The target was a bacterial DNA-binding protein, or possibly one domain of it. The binding site spanned helices and adjoining loops, and presented a mixture of aromatic, aliphatic and charged side chains to an antibody Fv. All structures and binding changes described here are computational predictions rather than experimental observations.

Target sequence: MEILTPKEASELLKISEYTVLDYARKGKIPARKVANRWRFSKDELIGWFGAPALDILLKEAEQEYREGKTVRLWPSEQ

Starting Fv: VH: QVQLVQSGAEVKKPGASVKVSCKASGYNFLLNEAVWVRQAPGQGLEWMGDLVLLRGIPFYSENFKGRVTMTRDTSTSTVYMELSSLRSEDTAVYYCAREKLFDFFLTHWGQGTLVTVSS VL: DIQMTQSPSSLSASVGDRVTITCQASQDIGGYLSWYQQKPGKAPKLLIYYVDKLADGVPSRFSGSGSGQDYTLTISSLQPEDFATYYCLQSFSLENTFGQGTKLEIK

Residues were numbered sequentially along each chain, not by an antibody numbering scheme. Each mutant was built on and compared with the working design, the best-ranked sequence at that point, which was initially the starting Fv.

## Mutant 1

Heavy-chain R55→K/L101→P was predicted to be very harmful. In CDR-H2, R55 had hydrogen-bonded to the backbone of target G47 and W48 and lain against W48, while L101 in CDR-H3 had packed against target Y23 and L57. The mutant could not be placed reliably on the target. Lysine offers fewer hydrogen-bond donors than arginine and proline constrains the backbone, so either could have been responsible. Neither was kept.

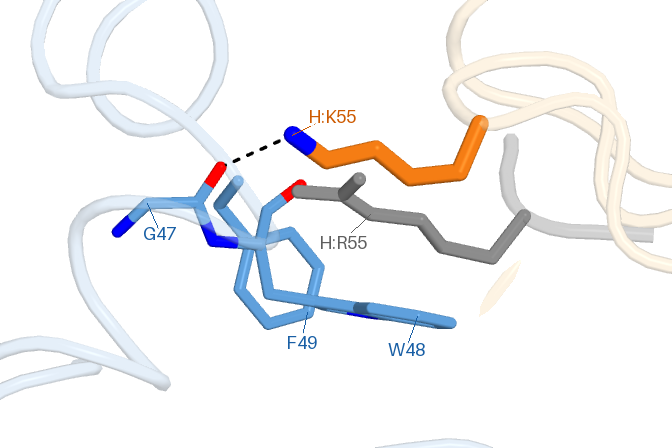
Heavy-chain R55→K near target G47, W48 and F49, with the old side chain in gray, the new one in orange and target residues in blue. In every panel, a dashed line is a polar contact in that particular model; some don't hold up in repeat predictions, and the text doesn't count them.

## Mutant 2

Light-chain Y50→N/L94→Y ranked worse and was discarded. Y50 in CDR-L2 had rested on target T70 and V71, whereas the smaller asparagine made no stable contact. In CDR-L3, L94 had packed against target R25 and K26, with a backbone hydrogen bond to K26; tyrosine only grazed K26. Heavy-chain R55 and I57 also lost contacts, so the cost may have extended beyond the mutated loops.

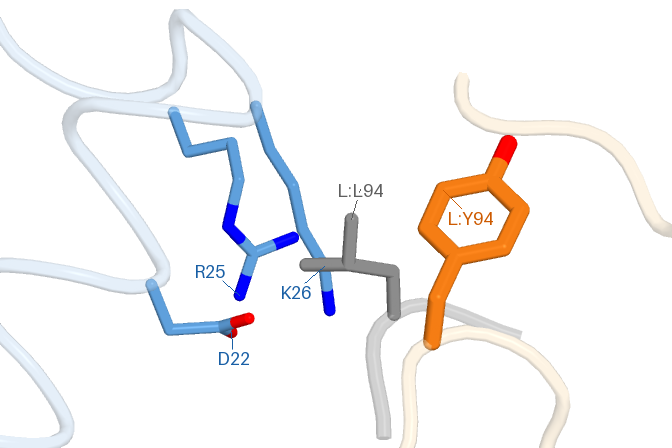
Light-chain L94→Y with target D22, R25 and K26.

## Mutant 3

Heavy-chain L54→I/I57→Q, both in CDR-H2, was expected to enhance affinity and became the working design. Isoleucine at position 54 preserved the packing against target W48 and F49. At position 57, glutamine exchanged packing on target K28 and W48 for a hydrogen bond to the backbone of target G27, a suitable partner for an amide side chain.

The pose also shifted. Heavy-chain L31 reached target F49, heavy-chain V52 reached target W48, and heavy-chain D103 no longer lay close to the like-charged target E64. The new hydrogen bond and the altered fit may both have contributed, but the mutations were not tested separately.

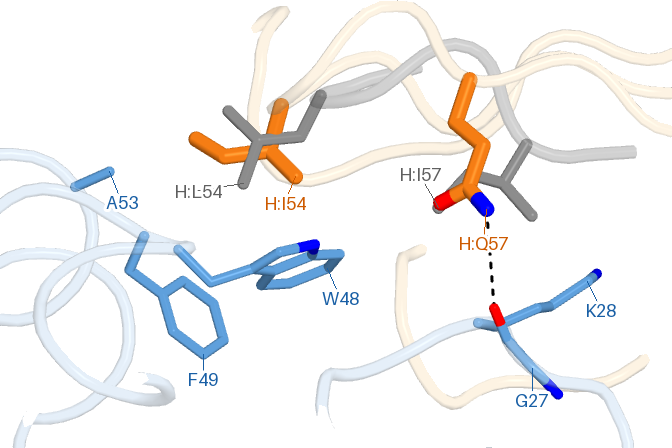
Heavy-chain L54→I/I57→Q with target G27, K28, W48, F49 and A53.

## Mutant 4

A large loss was predicted for heavy-chain L31→I/L101→V, which was not retained. L31 in CDR-H1 had covered target F49, A53, I56 and L57, but isoleucine reached only A53 and L57. L101 had packed against target Y23, W48 and F49, of which valine kept only Y23. Heavy-chain V52 and I54 also lost touch with target W48. These conservative, β-branched replacements apparently filled the hydrophobic surface less well than leucine.

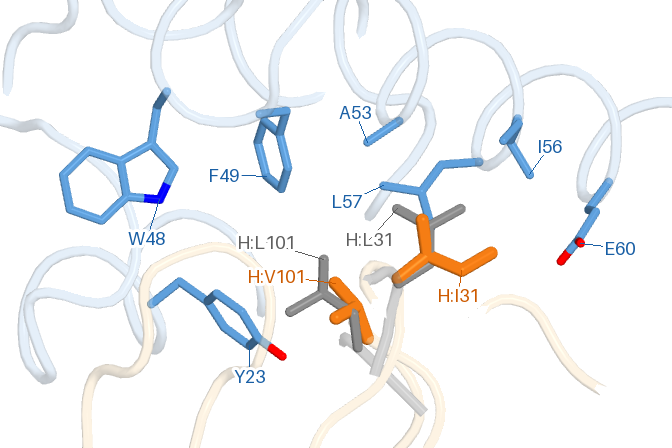
Heavy-chain L31→I/L101→V with target Y23, W48, F49, A53, I56 and L57.

## Mutant 5

Heavy-chain E33→S combined with light-chain Y32→M was expected to reduce affinity, and both were dropped. E33 in CDR-H1 had formed a hydrogen bond to target Y23 and a salt bridge with target K28; the short, neutral serine maintained neither. In CDR-L1, methionine retained the tyrosine's packing on target Y18 and W74 and traded D22 for P75. The missing polar contacts were the more obvious liability, although this pair could not establish that.

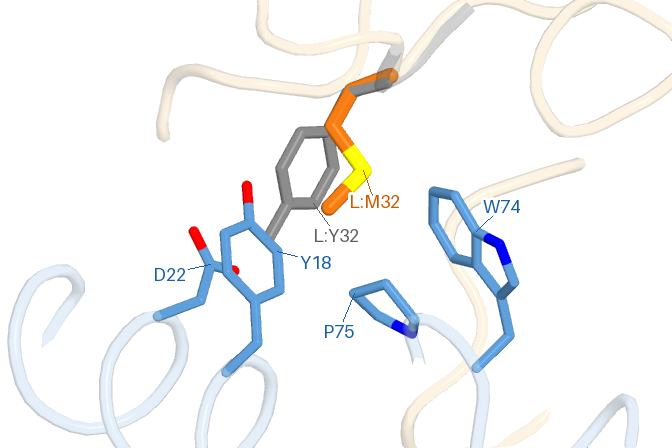
Light-chain Y32→M with target Y18, D22, W74 and P75.

## Mutant 6

Light-chain L33→F/Y50→D was predicted to be harmless but no improvement, leaving the working design unchanged. Neither residue at position 33 in CDR-L1 engaged the target stably. Y50, which by then packed against target R72 and W74, gave way to an aspartate that formed a salt bridge with R72. The ion pair may have roughly compensated for the lost aromatic packing.

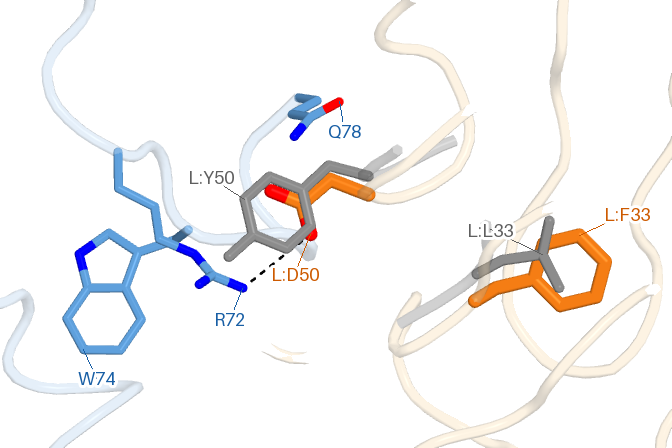
Light-chain L33→F/Y50→D with target R72, W74 and Q78.

## Mutant 7

Heavy-chain V52→M with light-chain Y50→D gave a predicted loss and was set aside. The aspartate again paired with target R72. V52 had fitted against target K28 and W48, whereas methionine only brushed these residues and Y23. Heavy-chain L31 and F59 also lost packing on target F49 and K28, respectively. Because Y50→D had been tolerated in mutant 6, the longer, flexible methionine was the likelier cause.

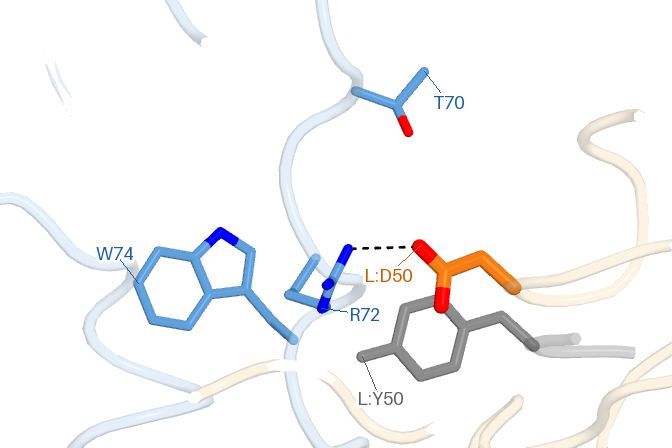
Light-chain Y50→D with target T70, R72 and W74.

## Mutant 8

Heavy-chain F104→S was predicted to be helpful and was adopted into the working design. This CDR-H3 phenylalanine had packed against target T19, D22 and Y23, while serine made only marginal contact with D22. Light-chain K53 gained packing on target L73. The contacts did not readily explain the predicted gain, though a bulky nonpolar ring may have been poorly suited to a spot beside the charged target D22.

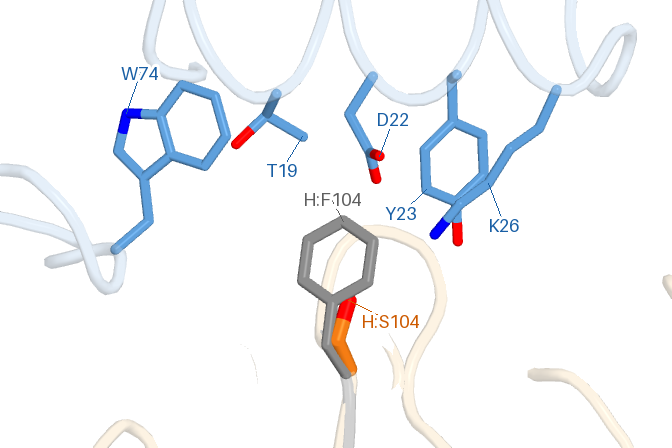
Heavy-chain F104→S with target T19, D22, Y23, K26 and W74.

## Mutant 9

Light-chain F92→W ranked about level with the working design and was not carried forward. In CDR-L3, tryptophan kept the packing and backbone hydrogen bond to target R25, but not the backbone hydrogen bond to target K26. The salt bridge between heavy-chain D103 and target R72 also disappeared, as did light-chain contacts with target L73 and P75. The larger ring found no new partner, and these losses seemed to carry little net cost.

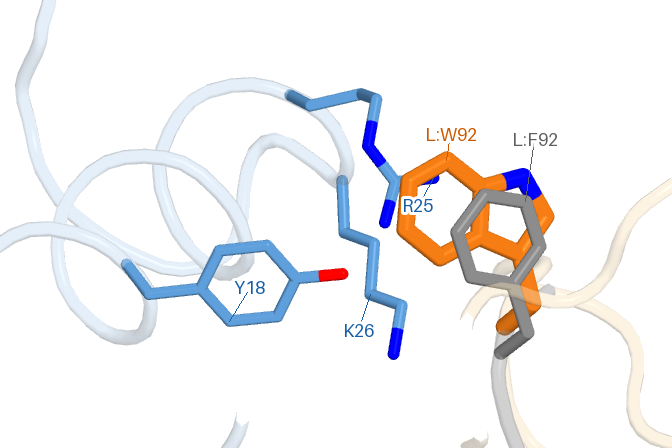
Light-chain F92→W with target Y18, R25 and K26.

## Mutant 10

Heavy-chain F102→L together with light-chain L94→E was expected to reduce affinity sharply and was rejected. F102 in CDR-H3 had nestled among target I15, T19, Y23, F49 and L57, with a backbone hydrogen bond to Y23, and L94 had packed on target K26. No reliable binding pose emerged for the mutant. Leucine may have underfilled the space occupied by the ring, but a contribution from the new glutamate could not be excluded.

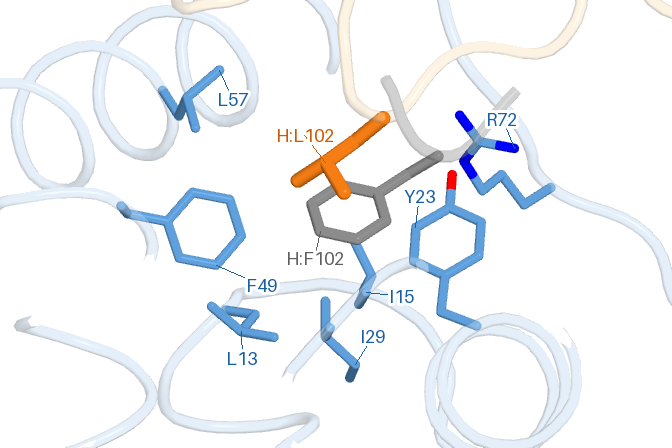
Heavy-chain F102→L with target I15, Y23, F49, L57 and nearby residues.

## Mutant 11

A gain was predicted for heavy-chain E99→Q with light-chain L94→V, and this pair entered the working design. E99 in CDR-H3 had made no stable target contact, while glutamine lightly touched target Y23 and K28. Valine preserved the packing on target K26.

Elsewhere, heavy-chain E33 added packing against target K28, and heavy-chain R55 regained its hydrogen bonds to the backbone of target G47 and W48. Heavy-chain D103 lost its salt bridge with target R72, and light-chain F92 its backbone hydrogen bond to target K26. Removing an acid with no target partner may have let the neighboring residues settle, although the credit could not be assigned to either mutation.

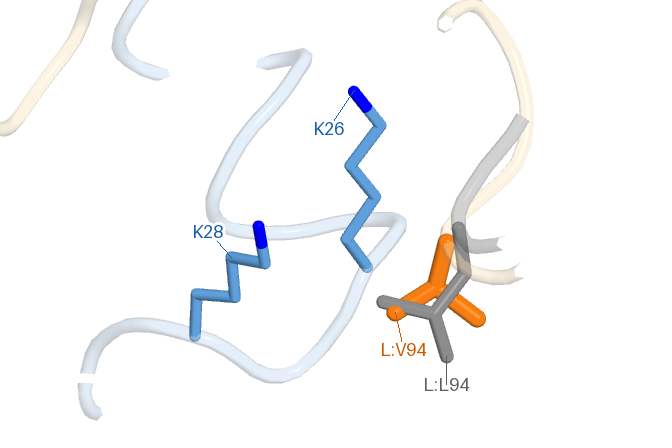
Light-chain L94→V with target K26 and K28.

## Mutant 12

Heavy-chain K100→W was predicted to be harmful, so the lysine stayed. Its salt bridge from CDR-H3 to target E64 was replaced by tryptophan packing on target R72. Heavy-chain R55 and Q57 also lost their hydrogen bonds to the target backbone. The added aromatic contact apparently did not repay the loss of these polar interactions.

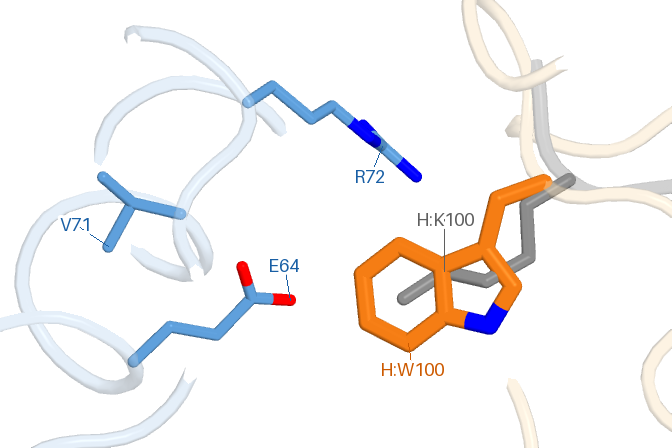
Heavy-chain K100→W with target E64, V71 and R72.

## Mutant 13

Heavy-chain E33→A ranked far worse and was discarded. Alanine abolished the hydrogen bond to target Y23 and both the salt bridge and the packing with target K28. Heavy-chain V52 and L101 also lost their packing on target K28 and Y23, respectively. Consistent with mutant 5, this single mutation suggested that the glutamate both anchored the interface and helped position its hydrophobic neighbors.

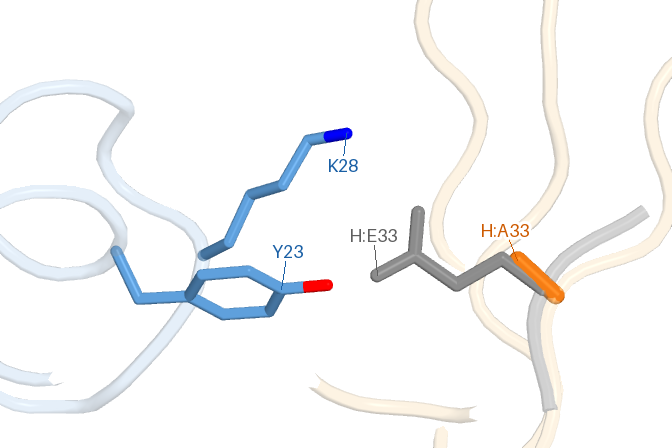
Heavy-chain E33→A with target Y23 and K28.

## Mutant 14

Essentially no change was predicted for heavy-chain S104→G, and serine was retained. Serine had only skimmed target D22 and K26, and glycine was similarly peripheral, near target W74. The predicted gain in mutant 8 therefore probably came from removing the phenylalanine ring rather than from adding a hydroxyl.

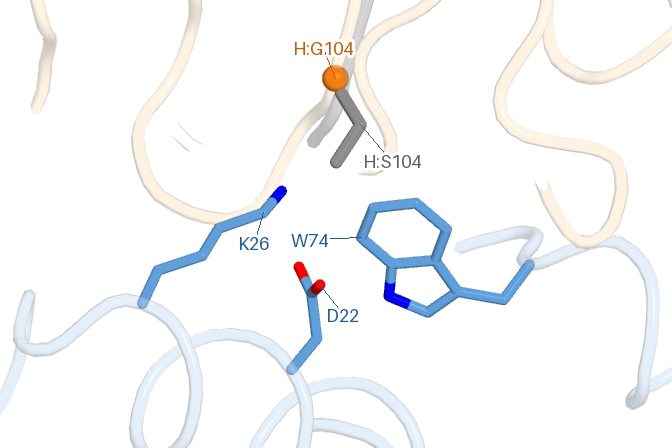
Heavy-chain S104→G with target D22, K26 and W74.

## Mutant 15

Light-chain Y49→M was predicted to be neutral and was not adopted. This framework tyrosine had packed on target K69 in the starting Fv but had no stable contact in the working design. Methionine had none either, which presumably explained the tolerance.

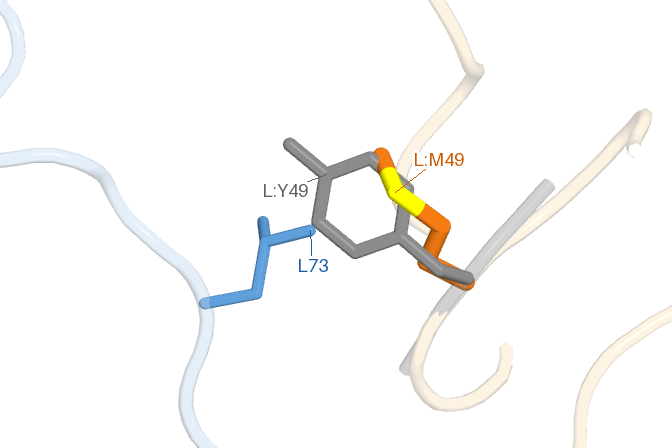
Light-chain Y49→M with target L73.

## Mutant 16

Light-chain S93→E was expected to leave affinity about the same, so the working design stood. Both serine and glutamate at this CDR-L3 position made only glancing contact with target K26. No salt bridge formed, suggesting that proximity to an opposite charge was not sufficient.

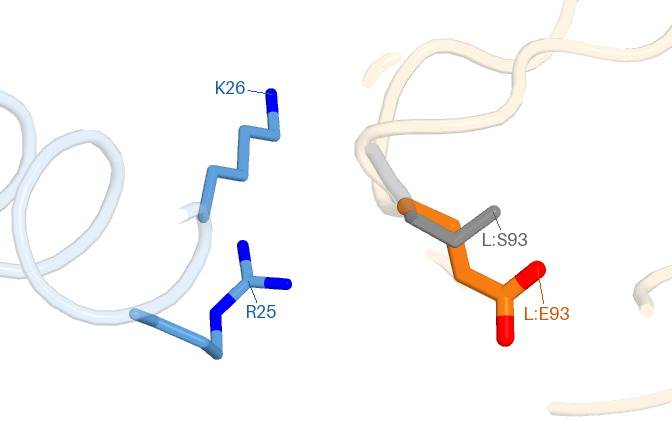
Light-chain S93→E with target R25 and K26.

## Final design

The best design overall was mutant 11, which carried heavy-chain L54→I/I57→Q/E99→Q/F104→S and light-chain L94→V. It ranked far better than the starting Fv, and its interface was predicted with confidence.

Final Fv: VH: QVQLVQSGAEVKKPGASVKVSCKASGYNFLLNEAVWVRQAPGQGLEWMGDLVLIRGQPFYSENFKGRVTMTRDTSTSTVYMELSSLRSEDTAVYYCARQKLFDSFLTHWGQGTLVTVSS VL: DIQMTQSPSSLSASVGDRVTITCQASQDIGGYLSWYQQKPGKAPKLLIYYVDKLADGVPSRFSGSGSGQDYTLTISSLQPEDFATYYCLQSFSVENTFGQGTKLEIK

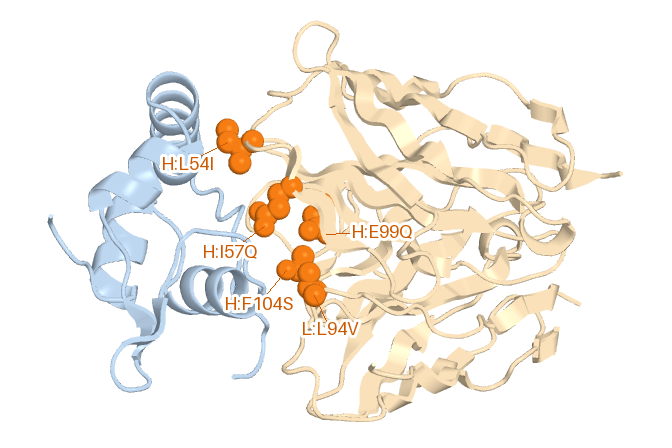
The final complex, with the target in pale blue, the Fv in pale orange and side chains that differ from the start as orange spheres.

## What the predictions favored

The heavy chain carried most of the modelled interface. The predictions favored covering the target's hydrophobic surface, formed by I15, Y23, W48, F49, A53, I56 and L57, with closely fitting heavy-chain side chains: phenylalanine at 102, leucine at 31 and 101, compact valine at 52, and isoleucine or leucine at 54. Replacements at 31, 52, 101 and 102 all ranked worse, although each was tested only alongside another mutation.

Around this surface, the predictions favored polar groups with definite partners. Heavy-chain E33, which engaged target Y23 and K28, had the clearest support, followed by heavy-chain K100 opposite target E64. In the final model, heavy-chain D50 also paired with target K28, and heavy-chain R55 and Q57 hydrogen-bonded to the target backbone at G47/W48 and G27, respectively. A small residue was preferred at heavy-chain 104, and the best design had neutral glutamine at heavy-chain 99 and an aliphatic residue at light-chain 94 against target K26.

The light chain was more permissive, tolerating the mutations at 33, 49, 92 and 93, and aspartate at 50, without predicted benefit. The changes to avoid, on these predictions, were truncating heavy-chain E33, trading the heavy-chain K100 salt bridge for aromatic bulk, placing a large ring at heavy-chain 104, and assuming that similar hydrophobic residues were interchangeable at the center of the interface.